# Substitutions in a nanobody against a Bacillaceae DUF1450 protein

The target is a DUF1450 domain-containing protein from Bacillaceae, possibly one domain of a longer chain. All structures and binding effects here are model predictions, so experiments might show something different.

Target sequence: MRVNRIECCLINRLNGSDELLSSLEEKENVRIETFNCIGNCLICSTKFHTILNGNRYVADTPDELKKLIVSNL

Starting nanobody: QVQLQESGGGLVQAGGSLRLSCTTSGLTSSIDAISWFRQAPGEEREFVGAIIWADGFTDYADSVKGRFTISRDNAKNTFYLQMNSLKTEDTAVYYCAAVILDSSRSSRLYFYWGQGTQVTVSS

Co-folded model of the target and the binder:
Amino acid sequence: MRVNRIECCLINRLNGSDELLSSLEEKENVRIETFNCIGNCLICSTKFHTILNGNRYVADTPDELKKLIVSNL
Amino acid sequence: QVQLQESGGGLVQAGGSLRLSCTTSGLTSSIDAISWFRQAPGEEREFVGAIIWADGFTDYADSVKGRFTISRDNAKNTFYLQMNSLKTEDTAVYYCAAVILDSSRSSRLYFYWGQGTQVTVSS
């Protein structure tokens, strides 16, 4: 209940979000699950996205995505 | 045990096409994707694209989308990177990698890298 669930796609991690997600797991009450797809695959090619506790967050860069995730933990 | 070897690199004129091959051996059912990366001198290694092992879904970095296509042969031991409309900024060493993701609770990716193949795009 106090652990935040982050769902992400493998392609985003390969394309740049891996460091952001790994750093969050080290420092936050976060559980990361990686899937081949979390829906809306067009987003994976142009933006970075996660589903945090059932809500989708989208950003242009991994740093912006990290800020969105952190502010909604 | 997992081994990858790239081939097909070379010199090509801007606007031209080139097809890279990634020959694999020792792949297991634990492989989650085959991915292409590239690295120009003095730069960090950059994601180019990947094919998801289970369903064949492909996706690409913005810089190459619409120009590059990943495919696999029927035996699933050779993967291709078709590069069209090449630009001088595509000049790099290209690597293929086998990517392993632990079960859904892991935050870590594991990579098996090939040796790389040089692609040079002249103006």
């Amino acid at each position: 209940m106090r652990v935040n669930r982050i769902e992400c796609c493998l392609i985003n991690r390969l394309n740049g979000s891996d460091e952001l997600l790994s750093s969050l797991e080290e420092k936050e009450n976060v559980r990361i699950e990686t899937f081949n797809c979390i829906g809306n695959c067009l987003i994976c090619s142009t933006k970075f996205h996660t589903i945090l506790n059932g809500n989708r967050y989208v950003a242009d860069t991994p740093d912006e995505l990290k800020k969105l995730i952190v502010s909604n933990l | 045990q997992v081994q990858l070897q790239e081939s097909g690199g070379g010199l090509v004129q801007a606007g031209g096409s080139l097809r890279l091959s990634c020959t694999t051996s020792g792949l297991t059912s634990s492989i989650d994707a085959i991915s292409w990366f590239r690295q120009a001198p003095g730069e960090e290694r950059e994601f180019v694209g990947a094919i998801i092992w289970a369903d064949g879904f492909t996706d690409y970095a913005d810089s190459v989308k619409g120009r590059f296509t990943i495919s696999r042969d029927n035996a699933k031991n050779t993967f291709y990177l078709q590069m069209n409309s090449l630009k001088t900024e595509d000049t790099a060493v290209y690597y293929c990698a086998a990517v392993i993701l632990d079960s859904s609770r892991s935050s870590r990716l594991y990579f098996y890298w090939g040796q790389g193949t040089q692609v040079t795009v002249s103006s």

Numbering runs sequentially along each chain, without an antibody scheme. The starting nanobody covers the target's helical Leu10, Ile11 and Leu14 with framework Phe47, CDR2 Ile52 and CDR3 Val99, Leu109 and Phe111. CDR3 also reaches target Arg13, Glu25 and Thr34, while binder Asp59 and Lys65 hydrogen-bond to target Ser45. Substitutions are always in the binder, and each mutant is built on and compared with the current lead, initially this design.

1. D32N+A50V changes CDR1 Asp32, which grazes target Leu10, and CDR2 Ala50, which grazes target Ile11 and Leu14. Predicted binding is essentially unchanged, so the starting design stays. Val50 fills out the contact with both hydrophobic residues, but binder Phe57 shifts from target Cys41 to Ile11, and the extra packing brings no evident gain.

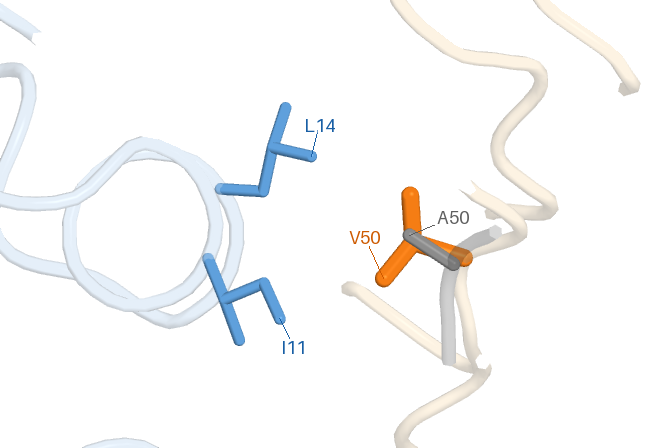
A50V beside target Ile11 and Leu14, with the old side chain gray, the new one orange and target residues blue. The close-ups each come from a single predicted structure, whose polar contacts are dashed; only those that persist from model to model count as bonds in the text.

2. A50N+S104D+R105F+L109F alters Ala50 and three CDR3 residues: Ser104 has no steady contact, Arg105 brushes target Glu25 and Ile32, and Leu109 lies against target Leu10, Arg13 and Asp18. The mutant underperforms in silico and cannot be placed reliably. A polar group at 50 or crowding at 109 could be responsible.

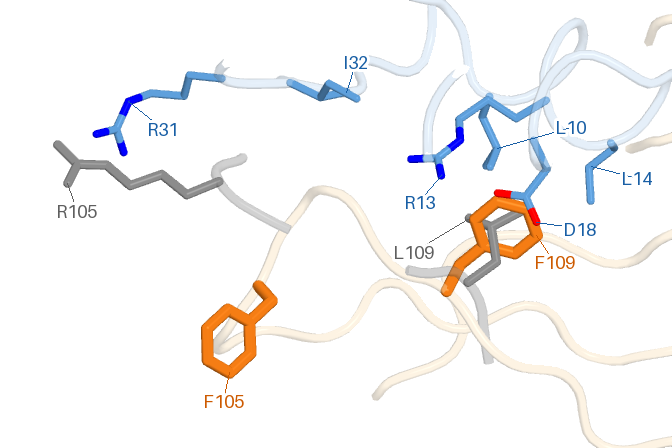
L109F and R105F overlaid on the earlier design's pose, near target Leu10, Arg13, Asp18 and Ile32.

3. S106N+S107D changes neighboring CDR3 serines. Ser106 skims target Arg13 and Ile32, while Ser107 hydrogen-bonds to Glu25 and, through its own backbone, to Arg13. The pair is predicted to strengthen binding and becomes the current lead. Asn106 takes over target Glu25 and bonds to the backbone of Val30 and Ile32, while Asp107 keeps Arg13 and adds bonds to Thr34. These short polar side chains seem well suited to the exposed backbone of a strand.

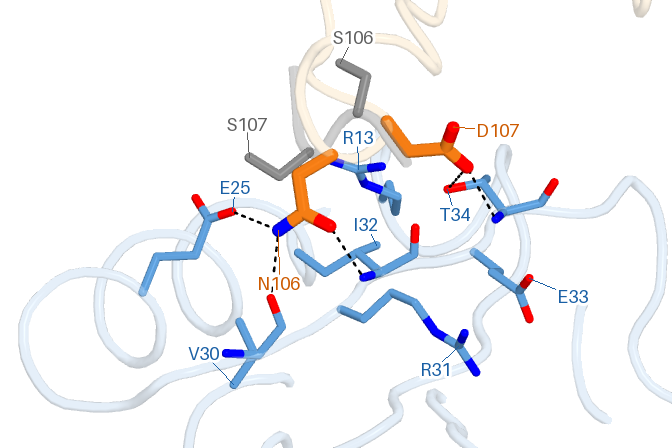
S106N and S107D along target Arg13, Glu25 and Val30 through Thr34.

4. L101V+D107S shortens CDR3 Leu101, which rests on target Leu10 and Thr34, and reverts the Thr34-bonding Asp107. The calculation disfavors this mutant. Val101 keeps its partners and Ser107 still binds the strand backbone, but the bond to the target's Thr34 side chain disappears, as does Asn106's bond to Glu25. Positions 106 and 107 may therefore work together.

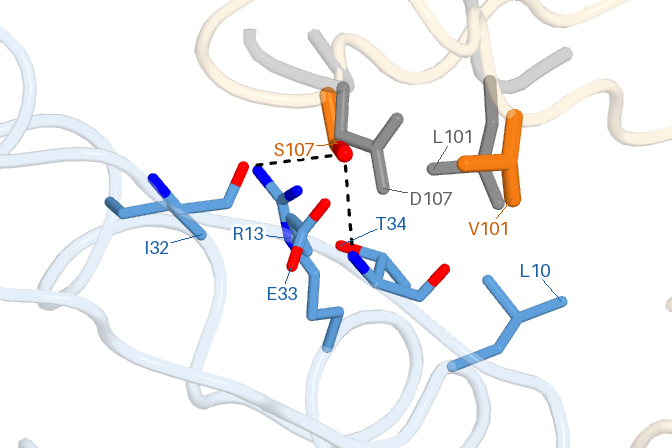
D107S and L101V near target Leu10, Arg13, Ile32, Glu33 and Thr34.

5. W53T+F111W replaces CDR2 Trp53, which has no steady contact, and CDR3 Phe111, which sits on target Leu14. It outperforms the current lead in silico and replaces it. Thr53 also stays clear of the target. Trp111 keeps Leu14 and adds a hydrogen bond to target Asp18, so the likely benefit is an indole that offers both a hydrophobic face and an NH donor.

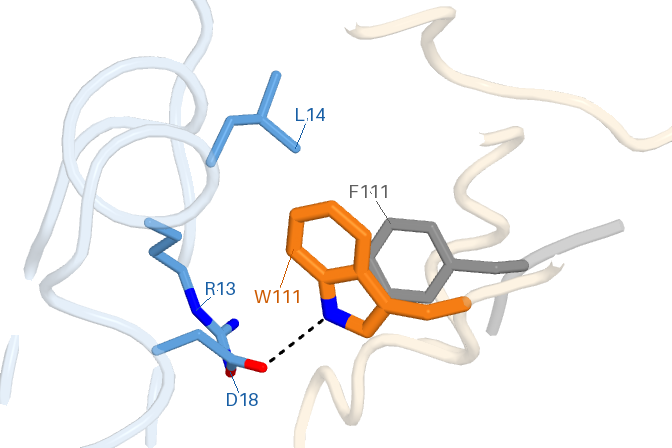
F111W beside target Arg13, Leu14 and Asp18.

6. I52Y+F57W enlarges two CDR2 residues: Ile52 touches target Leu10 and Ile11, and Phe57 touches Ile11, Cys37 and Cys41. This is predicted to impair binding. Tyr52 reaches target Asn36 and bonds to the Ile11 backbone, but Trp57 has no lasting contact. Two larger rings may not fit around Ile11 together.

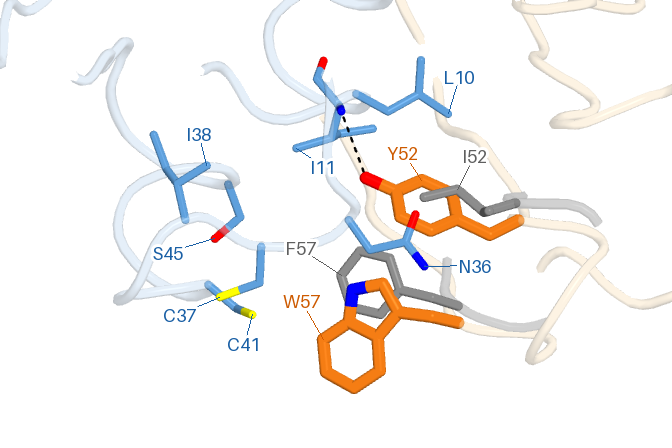
I52Y and F57W around target Leu10, Ile11, Asn36, Cys37 and Cys41.

7. D32N+I34V+A54S+D59S spans CDR1 and CDR2. Asp32 grazes target Leu10, Ile34 and Ala54 make no steady contact, and Asp59 touches Ile11 and bonds to Ser45. The combination is predicted to stabilize the complex and is carried forward. Ser59 preserves both partners without a charge, while Ser54 and the unchanged Asp55 now hydrogen-bond to target Asn36. Securing that loop amide plausibly helps, though no substitution is tested alone.

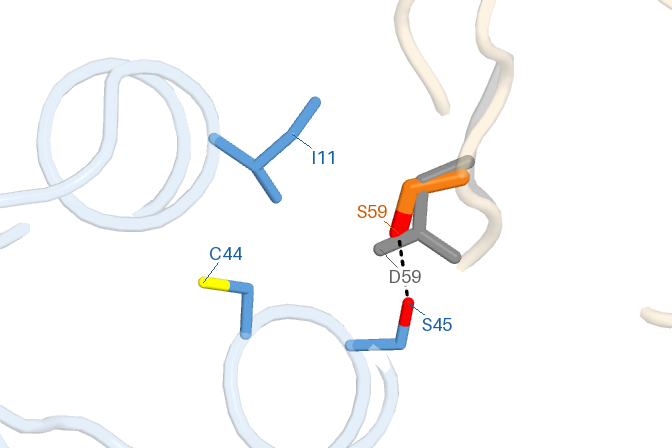
D59S beside target Ile11, Cys44 and Ser45.

8. N106R+W111Y replaces Asn106, bonded to target Glu25 and the strand backbone, and Trp111, which engages target Leu14 and Asp18. Predicted binding weakens sharply. Arg106 only grazes Ile32, Tyr111 keeps Leu14 without the Asp18 bond, and binder Asp55 and Asp107 lose bonds too. Arginine might seem a natural partner for Glu25, but is probably too long to reproduce asparagine's geometry.

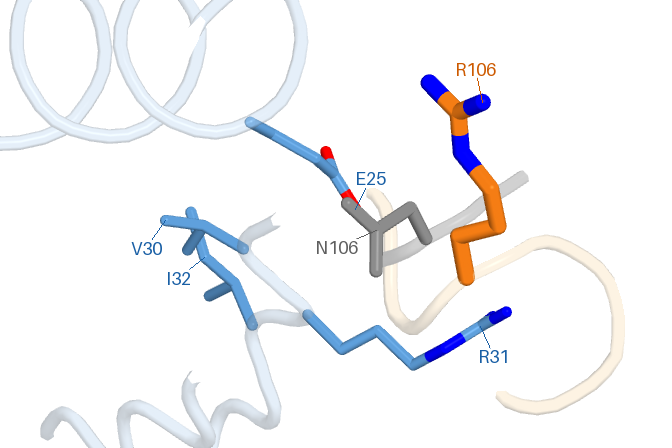
N106R near target Glu25, Val30, Arg31 and Ile32.

9. N106V+D107N changes both residues that grip the target strand from Val30 to Thr34. The calculation strongly disfavors it. Val106 merely leans on target Glu33, and Asn107 bonds to Glu25 instead of Thr34. Valine's side chain cannot hydrogen-bond, and the loss of the bonds to the strand backbone likely explains the drop.

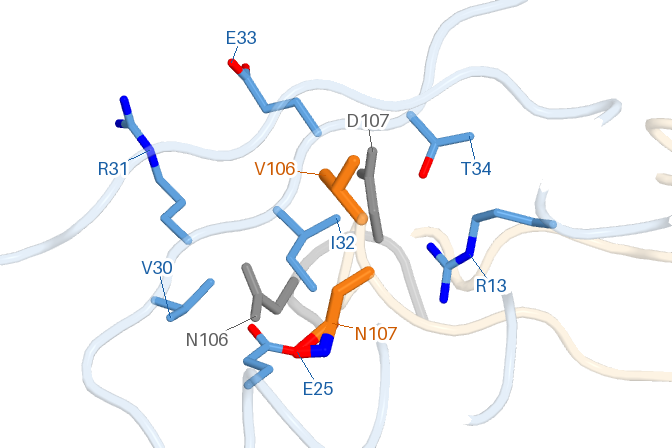
N106V and D107N along target Arg13, Glu25 and Val30 through Thr34.

10. D55L+V99T alters CDR2 Asp55, bonded to target Asn36, and CDR3 Val99, which contacts target Leu14. The mutant is predicted to destabilize the complex. Both partners remain in contact, but Leu55 cannot bond to the amide and Thr99 brings a hydroxyl toward a hydrophobic side chain. Either mismatch could be costly.

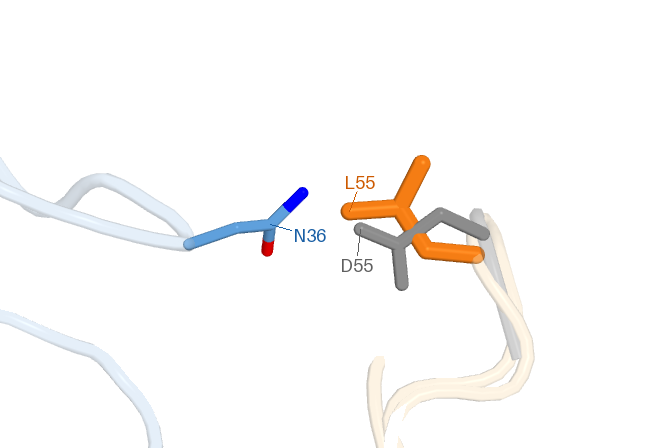
D55L beside target Asn36.

11. S35G+S103H changes CDR1 Ser35, at the fringe of target Leu14, and CDR3 Ser103, which has no steady partner. The calculation favors this mutant, making it the current lead. Neither new residue adds a contact, and binder Ala33 takes over target Leu10 from Ile52. The contacts do not clearly explain the gain.

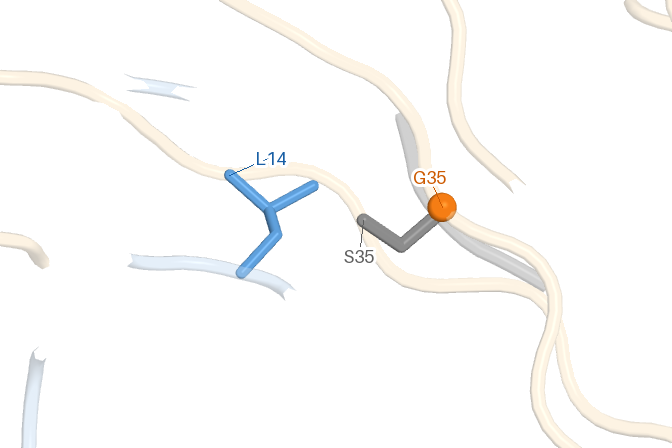
S35G near target Leu14.

12. V34W+G35I+I52N+S54Q replaces Val34 and Gly35, both just brushing target Leu14, along with Ile52, against Ile11 and Asn36, and Ser54, bonded to Asn36. It underperforms in silico. Ile35 gains packing on Leu14, but binder Ala33 loses both target leucines. Asn52 bonds to Asn36 while giving up Ile11, and Gln54 loses its bond. Bulk in CDR1 may disturb the fit against the helix.

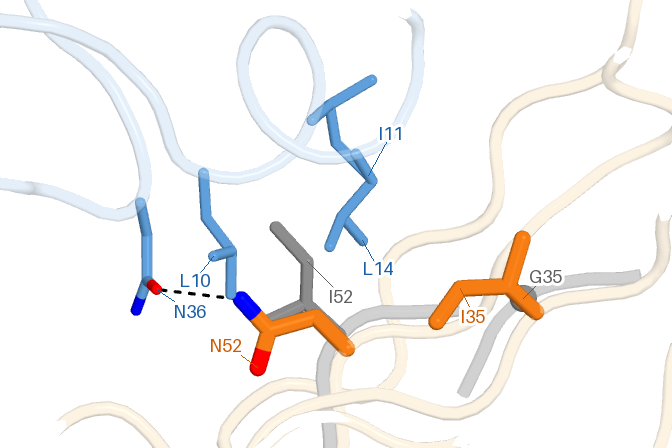
G35I and I52N near target Leu10, Ile11, Leu14 and Asn36.

13. F57R+V99F changes the residues resting on target Ile11 and Leu14, respectively. It is predicted to impair binding severely, and no dependable binding arrangement emerges. A charge beside Ile11 or a ring in valine's small space could each disrupt the hydrophobic center.

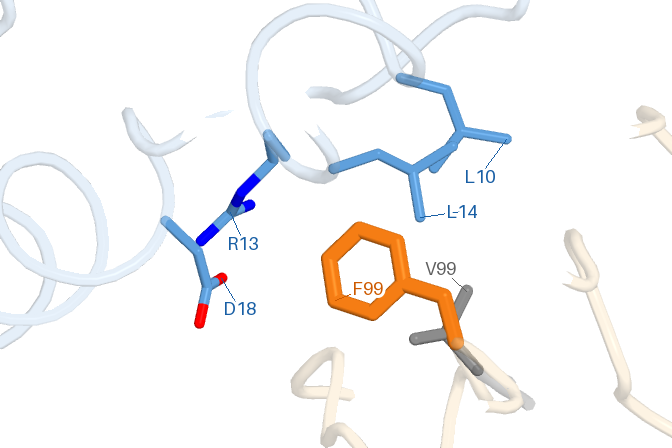
V99F near target Leu10, Arg13, Leu14 and Asp18.

14. D55N+L109P replaces Asp55, bonded to target Asn36, and Leu109, which lies along target Arg13 and Asp18. The modelled complex is greatly destabilized. Asn55 lets go of the target, Pro109 keeps only Arg13, and binder Ala33 and Val99 lose Leu14. Asn106 also loses its Val30 bond, suggesting that proline's constrained backbone reshapes CDR3.

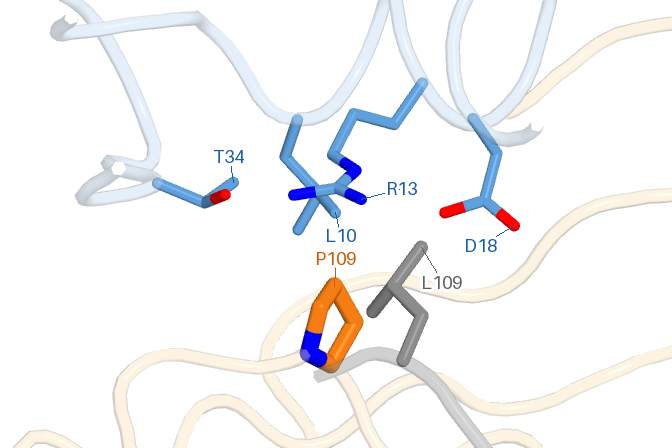
L109P near target Leu10, Arg13, Asp18 and Thr34.

15. D55Q+S59F+D107W+W111N replaces the hydrogen-bonding partners of target Asn36, Ser45, Thr34 and Asp18, in that order. This mutant underperforms by a wide margin in silico, and its position on the target is uncertain. Large rings at two compact polar sites, plus the loss of a ring over target Leu14, probably disturb too much at once.

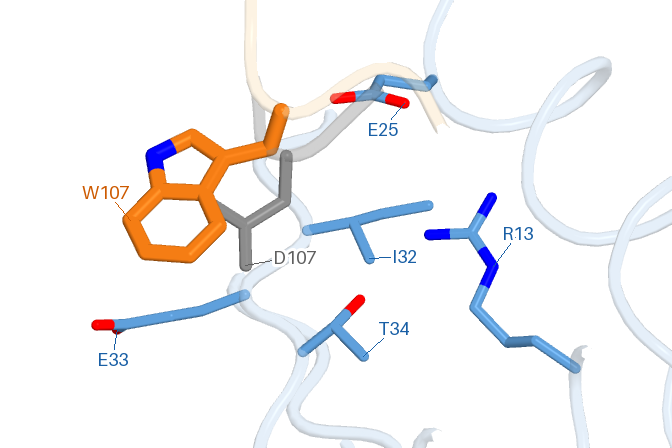
D107W near target Arg13, Glu25, Ile32, Glu33 and Thr34.

16. N32L+G35L puts leucines at CDR1 positions that lightly touch target Leu10 and Leu14. Binding is predicted to weaken greatly, with no reliable placement. Position 35 may have little room, consistent with the earlier Ile35 mutant, although Leu32 could also contribute.

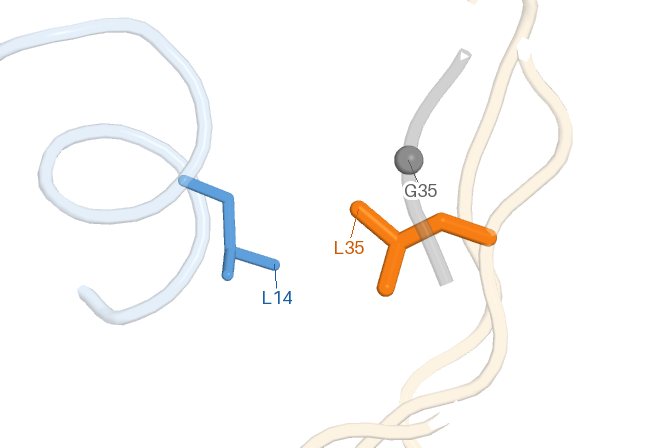
G35L near target Leu14.

17. G35S+S59D+N106R+W111Y restores the original residues near target Leu14 and Ser45, and again replaces the strand-binding Asn106 and the Asp18-bonding Trp111. The calculation heavily disfavors it. Asp59 still bonds to Ser45, but Arg106 only rests against Glu25 and Tyr111 again misses Asp18. The resemblance to mutant 8 points to their shared pair, without separating its members.

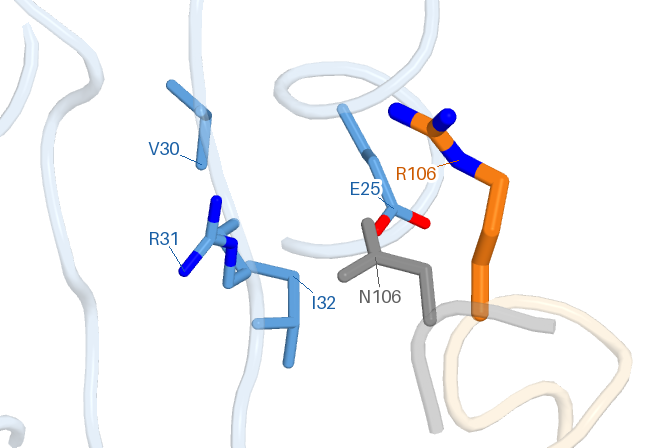
N106R beside target Glu25 and Val30 through Ile32.

The best design is mutant 11, which carries D32N+I34V+S35G+W53T+A54S+D59S+S103H+S106N+S107D+F111W. It far outperforms the starting nanobody in silico, though its predicted interface has only moderate confidence.

Final nanobody: QVQLQESGGGLVQAGGSLRLSCTTSGLTSSINAVGWFRQAPGEEREFVGAIITSDGFTSYADSVKGRFTISRDNAKNTFYLQMNSLKTEDTAVYYCAAVILDHSRNDRLYWYWGQGTQVTVSS

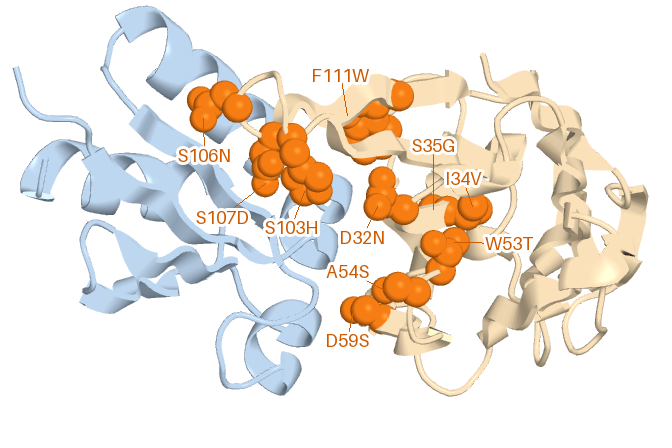
The final complex, with the target pale blue, the binder pale orange and side chains that differ from the start as orange spheres.

Against this target, the predictions favor a snug hydrophobic center with well-placed hydrogen bonds around it. Binder Ala33, Phe47, Ile52, Phe57 and Val99 cover target Leu10, Ile11 and Leu14, while Leu109 lies along Arg13 and Asp18, and Trp111 combines packing on Leu14 with a donor for Asp18. Short polar residues suit the rim: Asn106 and Asp107 for target Glu25 and the Val30 to Thr34 strand, Ser54 and Asp55 for Asn36, and Ser59 for Ser45.

The predictions argue against bulk at binder positions 35 and 99, larger or charged residues at 57, proline at 109, and long or nonpolar replacements for the rim's hydrogen-bonding residues. Because substitutions always come in groups, these preferences for individual positions remain inferences.